Side-Chain Requirements of a Minibinder Against a Cupin Mannose-6-Phosphate Isomerase

The site on this Saccharopolyspora mannose-6-phosphate isomerase, a member of the cupin superfamily, posed a problem of mixed chemistry. Acidic side chains and exposed loop backbone lay alongside nonpolar patches, so a binder had to cover hydrocarbon without stranding polar groups. All structures were modelled, and every statement about binding rests on a prediction rather than a measurement.

Target sequence: MTARAVVVHAGDAEIIQAGTTQTLLADSSATGGVTGANLISIPAGGDGAHPHVHEKSAEVFYVLDGAMEILLDDRIETVGKGGFVVVPPGVPHAFAATADSAVEIFIYIAPGVDRFDFFRLLQRITRGEEPESALEDVQDRYDVHFTTSPVWDAAGRR

Starting binder, the initial lead: MRPSLSELVELYREYREAAIIVAAGGPGASEEDRERAERLYKRLMRWYLLPIRSQEIRRLAARPR

A model of the two together, with the target as the first chain:
Amino acid sequence: MTARAVVVHAGDAEIIQAGTTQTLLADSSATGGVTGANLISIPAGGDGAHPHVHEKSAEVFYVLDGAMEILLDDRIETVGKGGFVVVPPGVPHAFAATADSAVEIFIYIAPGVDRFDFFRLLQRITRGEEPESALEDVQDRYDVHFTTSPVWDAAGRR
Amino acid sequence: MRPSLSELVELYREYREAAIIVAAGGPGASEEDRERAERLYKRLMRWYLLPIRSQEIRRLAARPR
């Protein structure tokens, strides 16, 4: 299948609810493997992703509204509206809304890895349709490799 | 098989205490402290990685005992 230009109009994207709200824009297969993109909305005090590494992709964050706390290797930054972050492959990162404000973030990866099924899995687990252990079996498939970060967990967010 | 919510809250509290020690030591944190934090994380992680679950556990752990 040849890749084609992708257009997603406001209100047409698939929505995933798993404590966060993910708006699924373009998965890797839709772009010919060059990119993937989604939005994430995180309620105040809520987590986005726990500490992890991507081995294949850089991950780009652009803050559309509110502010996020983001772990970058061994430090935490607060990034507000209009802020831009690039996390290279191999760099541990995590992110969350601040304690007192929700955040909306545009997320883009390059090169792409098909990840929308990972988000769909999170929703199924949240609904009780899959066991939580299913997350352990898919890290290589979705290039999401969870790791400990005492810096992040000691920070006491919330 | 699955720990109770109260057991997960106590495991999280124990992990966070270990994480604070490691973070305070920075590059100089002892190997023993790092190994303890890692062991606790491994016990916690399979139940903690789902954002709605981790938010609930942390919220409950923040309450006084």
């Amino acid at each position: 299948m040849t890749a084609r230009a992708v257009v997603v109009h406001a209100g047409d994207a698939e929505i995933i609810q798993a404590g966060t709200t993910q708006t699924l824009l373009a998965d890797s297969s839709a772009t010919g493997g060059v990119t993937g993109a989604n939005l994430i909305s995180i309620p105040a005090g809520g987590d986005g992703a726990h500490p992890h590494v991507h081995e294949k992709s850089a991950e780009v964050f652009y803050v559309l509204d509110g502010a996020m706390e983001i772990l970058l290797d061994d430090r935490i930054e607060t990034v507000g509206k209009g802020g831009f972050v690039v996390v290279p492959p191999g760099v541990p990162h995590a992110f969350a809304a601040t304690a007192d404000s929700a955040v909306e973030i545009f997320i883009y990866i390059a090169p792409g890895v098909d990840r929308f099924d990972f988000f769909r899995l999170l929703q199924r687990i949240t609904r009780g349709e899959e066991p939580e252990s299913a997350l352990e079996d898919v890290q290589d498939r979705y290039d999401v490799h969870f790791t400990t970060s005492p810096v992040w967990d000691a920070a006491g967010r919330r | 098989m699955r720990p109770s919510l109260s057991e997960l809250v106590e495991l999280y509290r124990e992990y966070r205490e270990a994480a604070i020690i490691v973070a305070a030591g920075g590059p100089g944190a002892s190997e023993e402290d790092r190994e303890r934090a890692e062991r606790l994380y491994k016990r916690l992680m399979r139940w903690y990685l789902l954002p709605i679950r981790s938010q609930e556990i942390r919220r409950l752990a923040a309450r006084p005992r």

1. Replacing the binder's leucine in helix 2 with phenylalanine, L49F, was expected to hurt. L49 had rested against target H50 and F146, whereas the variant could not be placed reliably. A larger, rigid ring may have fitted this space poorly.

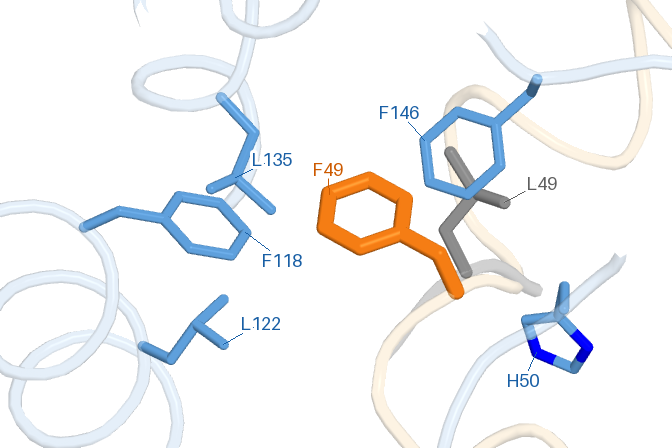
L49F near target H50, L135 and F146, with the old side chain in gray, the new one in orange and target residues in blue. These views use one predicted model apiece and draw its polar contacts as dashes; a bond that most other predictions lack is treated as absent in the text.

2. I20V, in helix 1, left the predicted outcome essentially unchanged. Valine still met target A154, suggesting that isoleucine's extra carbon was dispensable. Binder L50 and P51 gained contacts with target E132 and T20, respectively, but the current lead was retained.

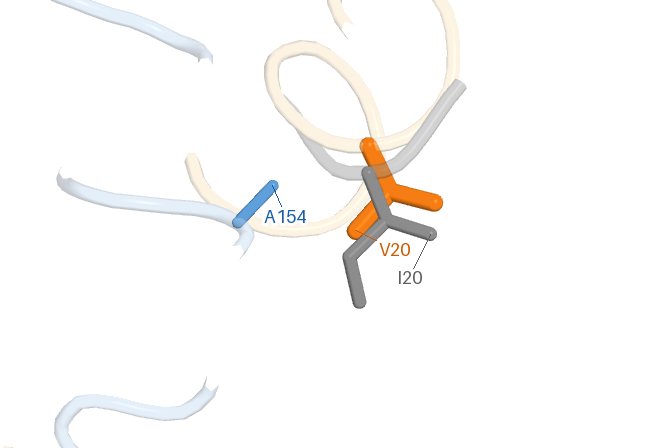
I20V beside target A154.

3. The calculation disfavored Y48H in helix 2. The tyrosine had lain against target H50 and hydrogen-bonded to it through the binder backbone; with histidine, the binding arrangement became uncertain. Since histidine has the same backbone groups, its smaller, more polar ring was the likely difficulty.

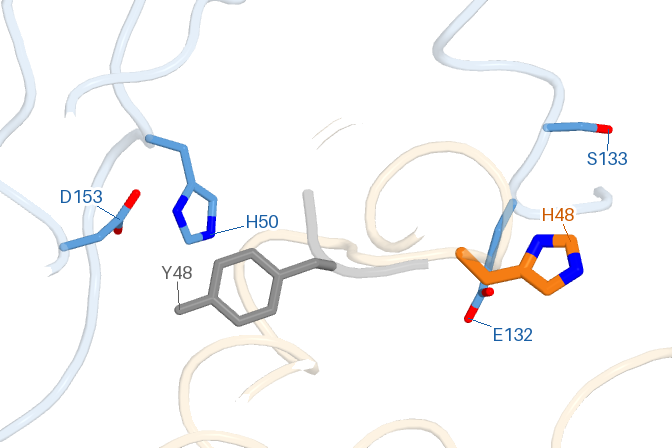
Y48H laid onto the earlier design's pose, with target H50, E132, S133 and D153.

4. M45R, also in helix 2, was expected to help and became the current lead. Methionine had only grazed target Q139 and F146. Arginine formed a salt bridge with target E136 and a hydrogen bond to the backbone of F146, its long, cationic side chain apparently suiting both an acid and an exposed peptide group.

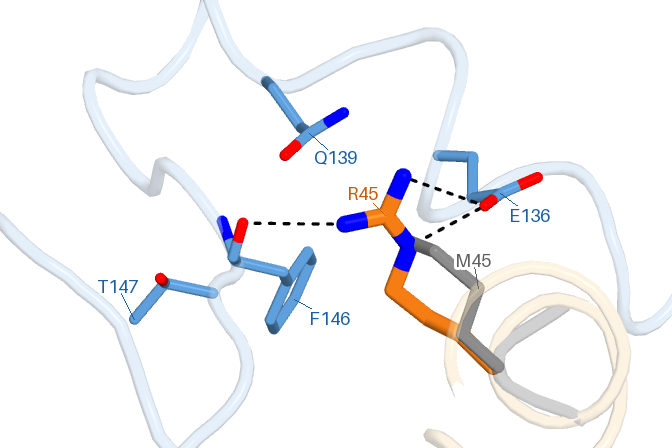
M45R with target E136, Q139, F146 and T147.

5. Y48L was strongly disfavored by the calculation. No dependable model emerged to replace the tyrosine's association with target H50. Together with Y48H, this suggested that neither a small ring nor hydrophobicity alone could substitute for tyrosine's broad aromatic face.

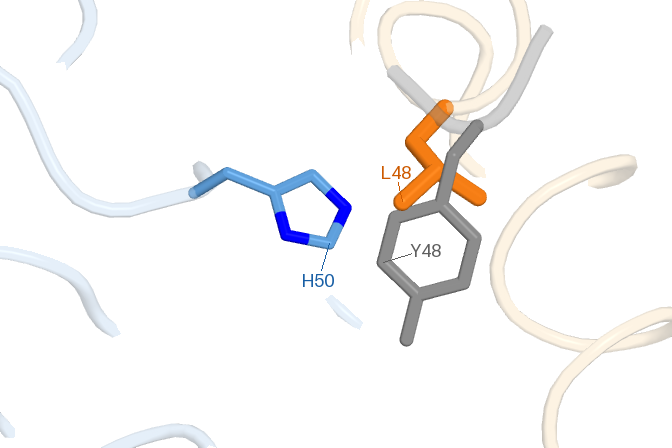
Y48L beside target H50.

6. The isomeric replacement L49I was expected to hurt. Isoleucine kept leucine's contacts with target L135 and F146 but lost H50. Although binder L50 gained target L122, the hydrogen bonds from binder Y41 and R45 to the backbone of target T147 and F146 disappeared. Shape therefore seemed to matter even at constant size.

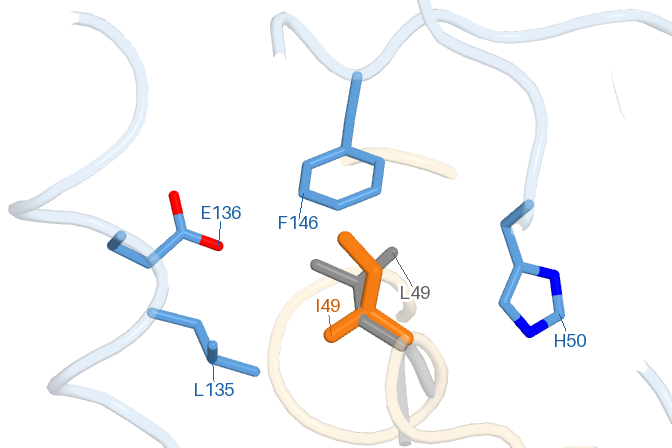
L49I among target H50, L135, E136 and F146.

7. In helix 3, R58N was expected to hurt considerably. Arginine had formed a salt bridge with target D47 and a hydrogen bond to the G45 backbone, despite lying near the like-charged R157. Asparagine offered only a hydrogen bond to D47. Binder R45 also lost its bond to target F146, while binder A23 gained target P150. Arginine's charge and reach probably outweighed any nearby repulsion.

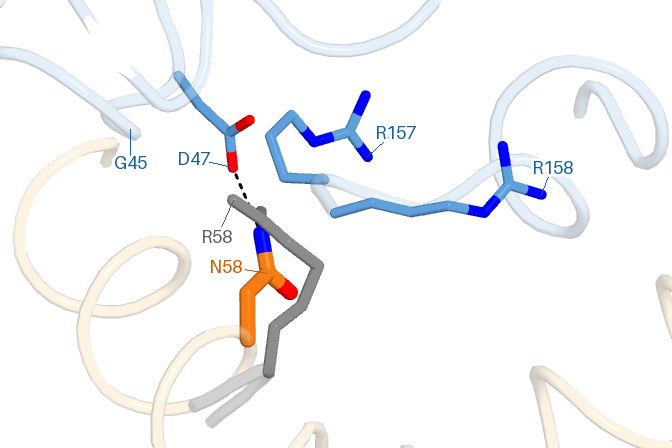
R58N with target G45, D47, R157 and R158.

8. The calculation weighed heavily against Y15W in helix 1. Tyrosine had hydrogen-bonded to target T148 and D153 while lying against the latter, but the tryptophan variant had no trustworthy placement. The bulkier indole lacks a hydroxyl and presumably could not reproduce that geometry.

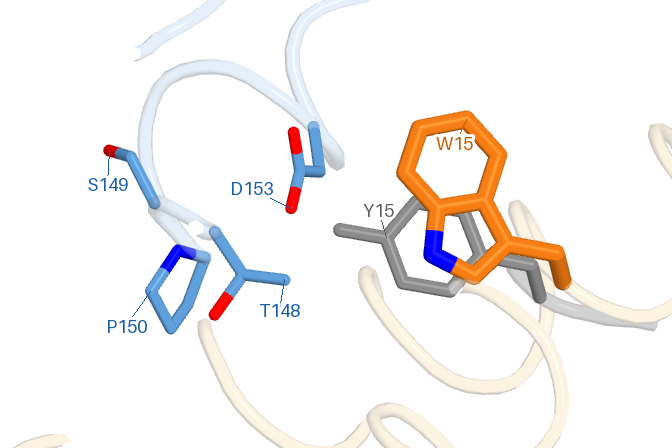
Y15W with target T148, S149, P150 and D153.

9. R53K, in helix 3, was neither favored nor disfavored. Lysine preserved the salt bridge with target E132, suggesting that either cation would serve. Elsewhere, binder R58 gained contact with target R157 and binder L49 lost H50. The current lead kept its arginine.

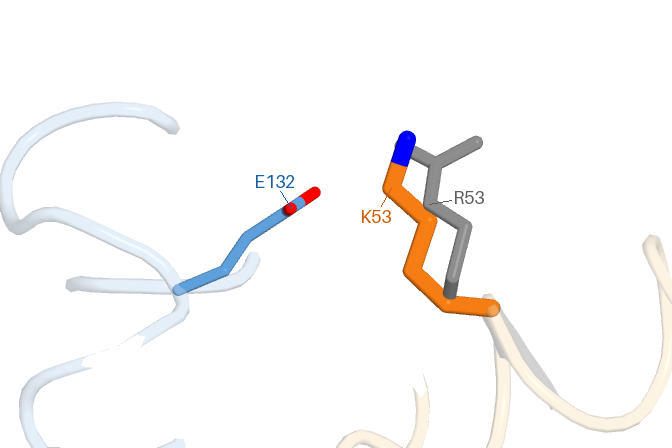
R53K opposite target E132.

10. L50V, in the loop between helices 2 and 3, was favored by the calculation and carried forward. In the current lead, leucine had engaged target I125; valine reached L122 and L135 as well. Binder R46 gained a salt bridge with target D137, and binder L49 and R53 settled against target E136 and E132, although R58 lost its bond to G45. The shorter side chain may have let the loop sit closer to this nonpolar patch.

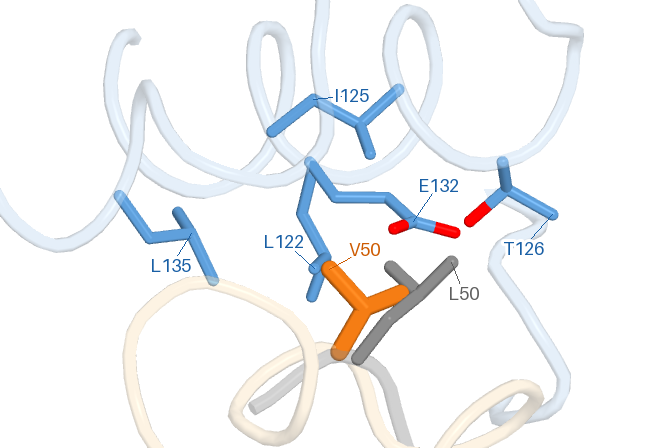
L50V with target L122, I125, T126, E132 and L135.

11. A large penalty was predicted for L49N. Leucine had by then contacted target H50, L135, E136 and F146, whereas asparagine left the complex poorly defined. Burying an amide among largely nonpolar neighbors was probably costly. With L49F and L49I, this pointed to a need for both leucine's hydrophobicity and its shape.

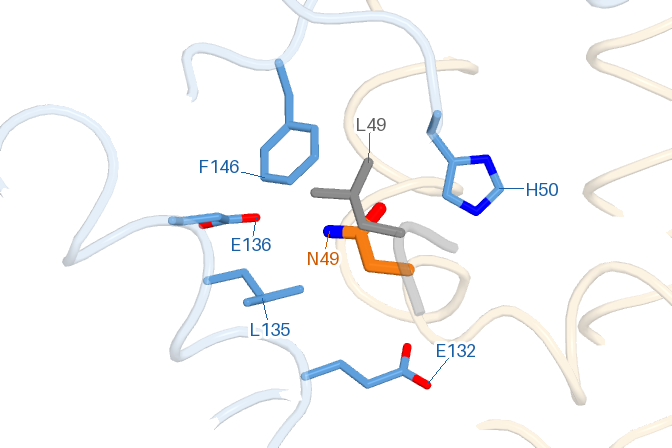
L49N among target H50, E132, L135, E136 and F146.

12. Q55E, in helix 3, was expected to help and joined the current lead. Like glutamine, glutamate touched target G46 and hydrogen-bonded to the D47 backbone. It added close contact with D47 but brought like charges together, and binder L49 lost target H50 and E136. These contacts did not readily explain the gain.

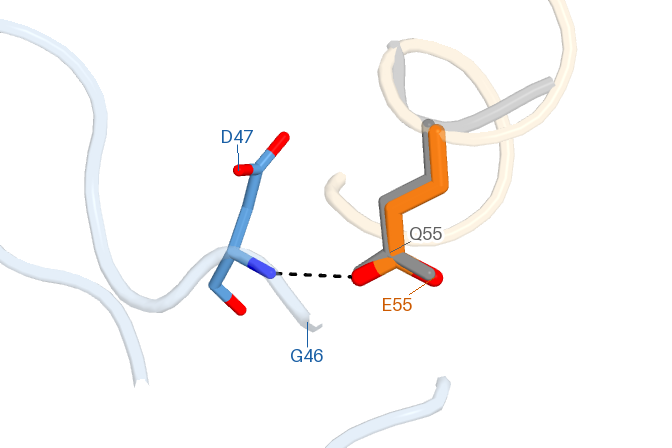
Q55E beside target G46 and D47.

13. The calculation disfavored R45Y. Tyrosine lay against target E136 and F146 and hydrogen-bonded to E136, but arginine's salt bridge and its bond to the F146 backbone were gone. Binder V50 also lost target L122. A neutral hydrogen bond and an aromatic surface appeared to be insufficient compensation.

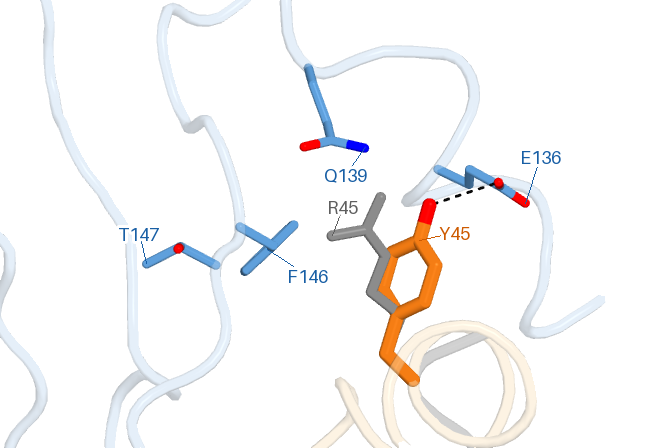
R45Y with target E136, Q139, F146 and T147.

14. R16K, in helix 1, made no appreciable difference to the prediction and was not adopted. Arginine had hydrogen-bonded to the backbone of target D153 and A154, while lysine merely brushed these residues and G156. Those bonds seemingly contributed little, perhaps because water could replace them.

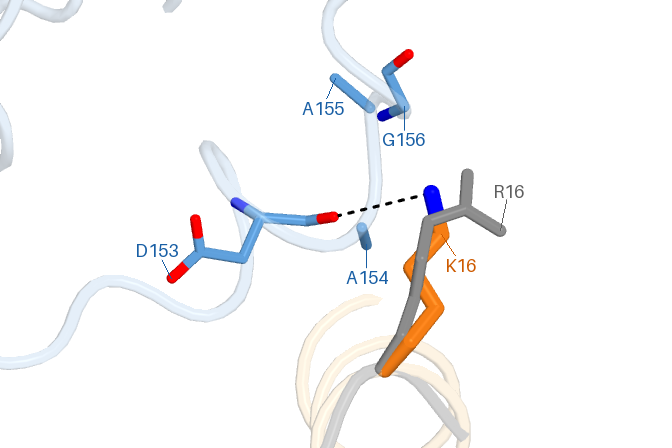
R16K near target D153, A154, A155 and G156.

15. The reversion R45M was expected to hurt. Methionine made only marginal contact with target E136, Q139 and F146, surrendering the salt bridge and backbone hydrogen bond. New contacts of binder R46 with the target S133 backbone, and of binder V50 with L135, did not compensate. Arginine's predicted advantage thus held in the altered background.

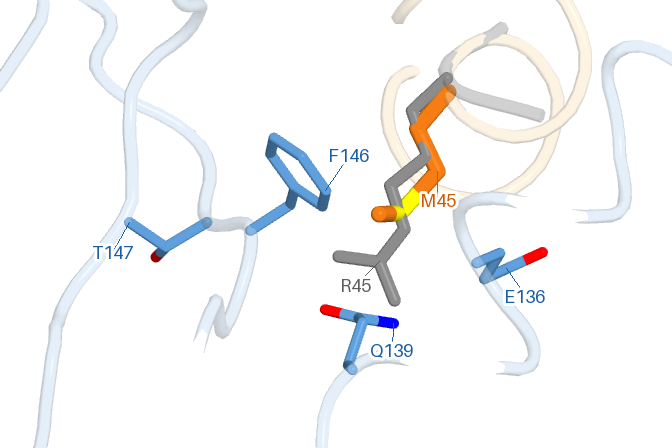
R45M with target E136, Q139, F146 and T147.

16. Charge reversal through R53E was disfavored by the calculation. Arginine had rested against target E132 in a salt bridge; glutamate found no stable partner, and the binder adopted a different pose. Given the tolerance of lysine, losing the attraction to E132, possibly compounded by repulsion, was the likely cause.

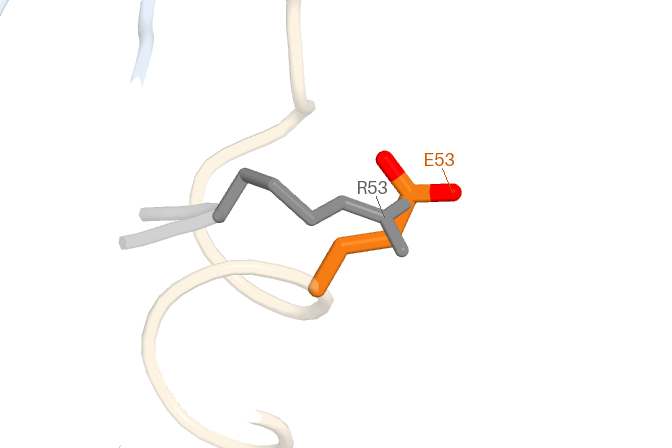
R53E, with the old binder laid onto the new pose and no target residue close enough to be drawn.

The best design combined M45R, L50V and Q55E. Its interface was confidently modelled, and the calculation favored it by a wide margin over the starting binder.

Final binder: MRPSLSELVELYREYREAAIIVAAGGPGASEEDRERAERLYKRLRRWYLVPIRSEEIRRLAARPR

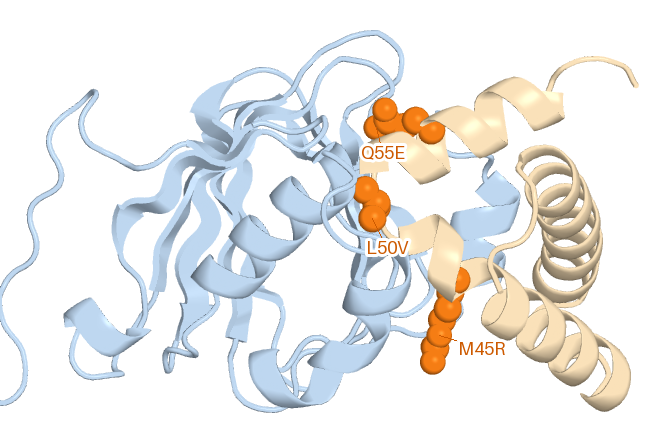
The whole final complex, with the target in pale blue, the binder in pale orange and side chains differing from the start as orange spheres.

Overall, the predictions favored a closely fitted nonpolar center supported by charge pairs. The center called for binder Y48 against target H50, L49 against L135 and F146, and the compact V50 near L122. Binder Y15 supplied hydrogen bonds to target T148 and D153. Around these, the preferred side chains were arginine at binder position 45 for target E136 and the F146 backbone, arginine at 58 for D47, and arginine or lysine at 53 for E132. Glutamate was favored over glutamine at 55 for unclear reasons, while positions 16 and 20 tolerated conservative replacements.

The calculations advised against exchanging the tyrosines at binder positions 15 and 48 for the residues tried, adding bulk, β-branching or polarity at 49, removing the positive charge at 45 or 58, and placing an acid at 53.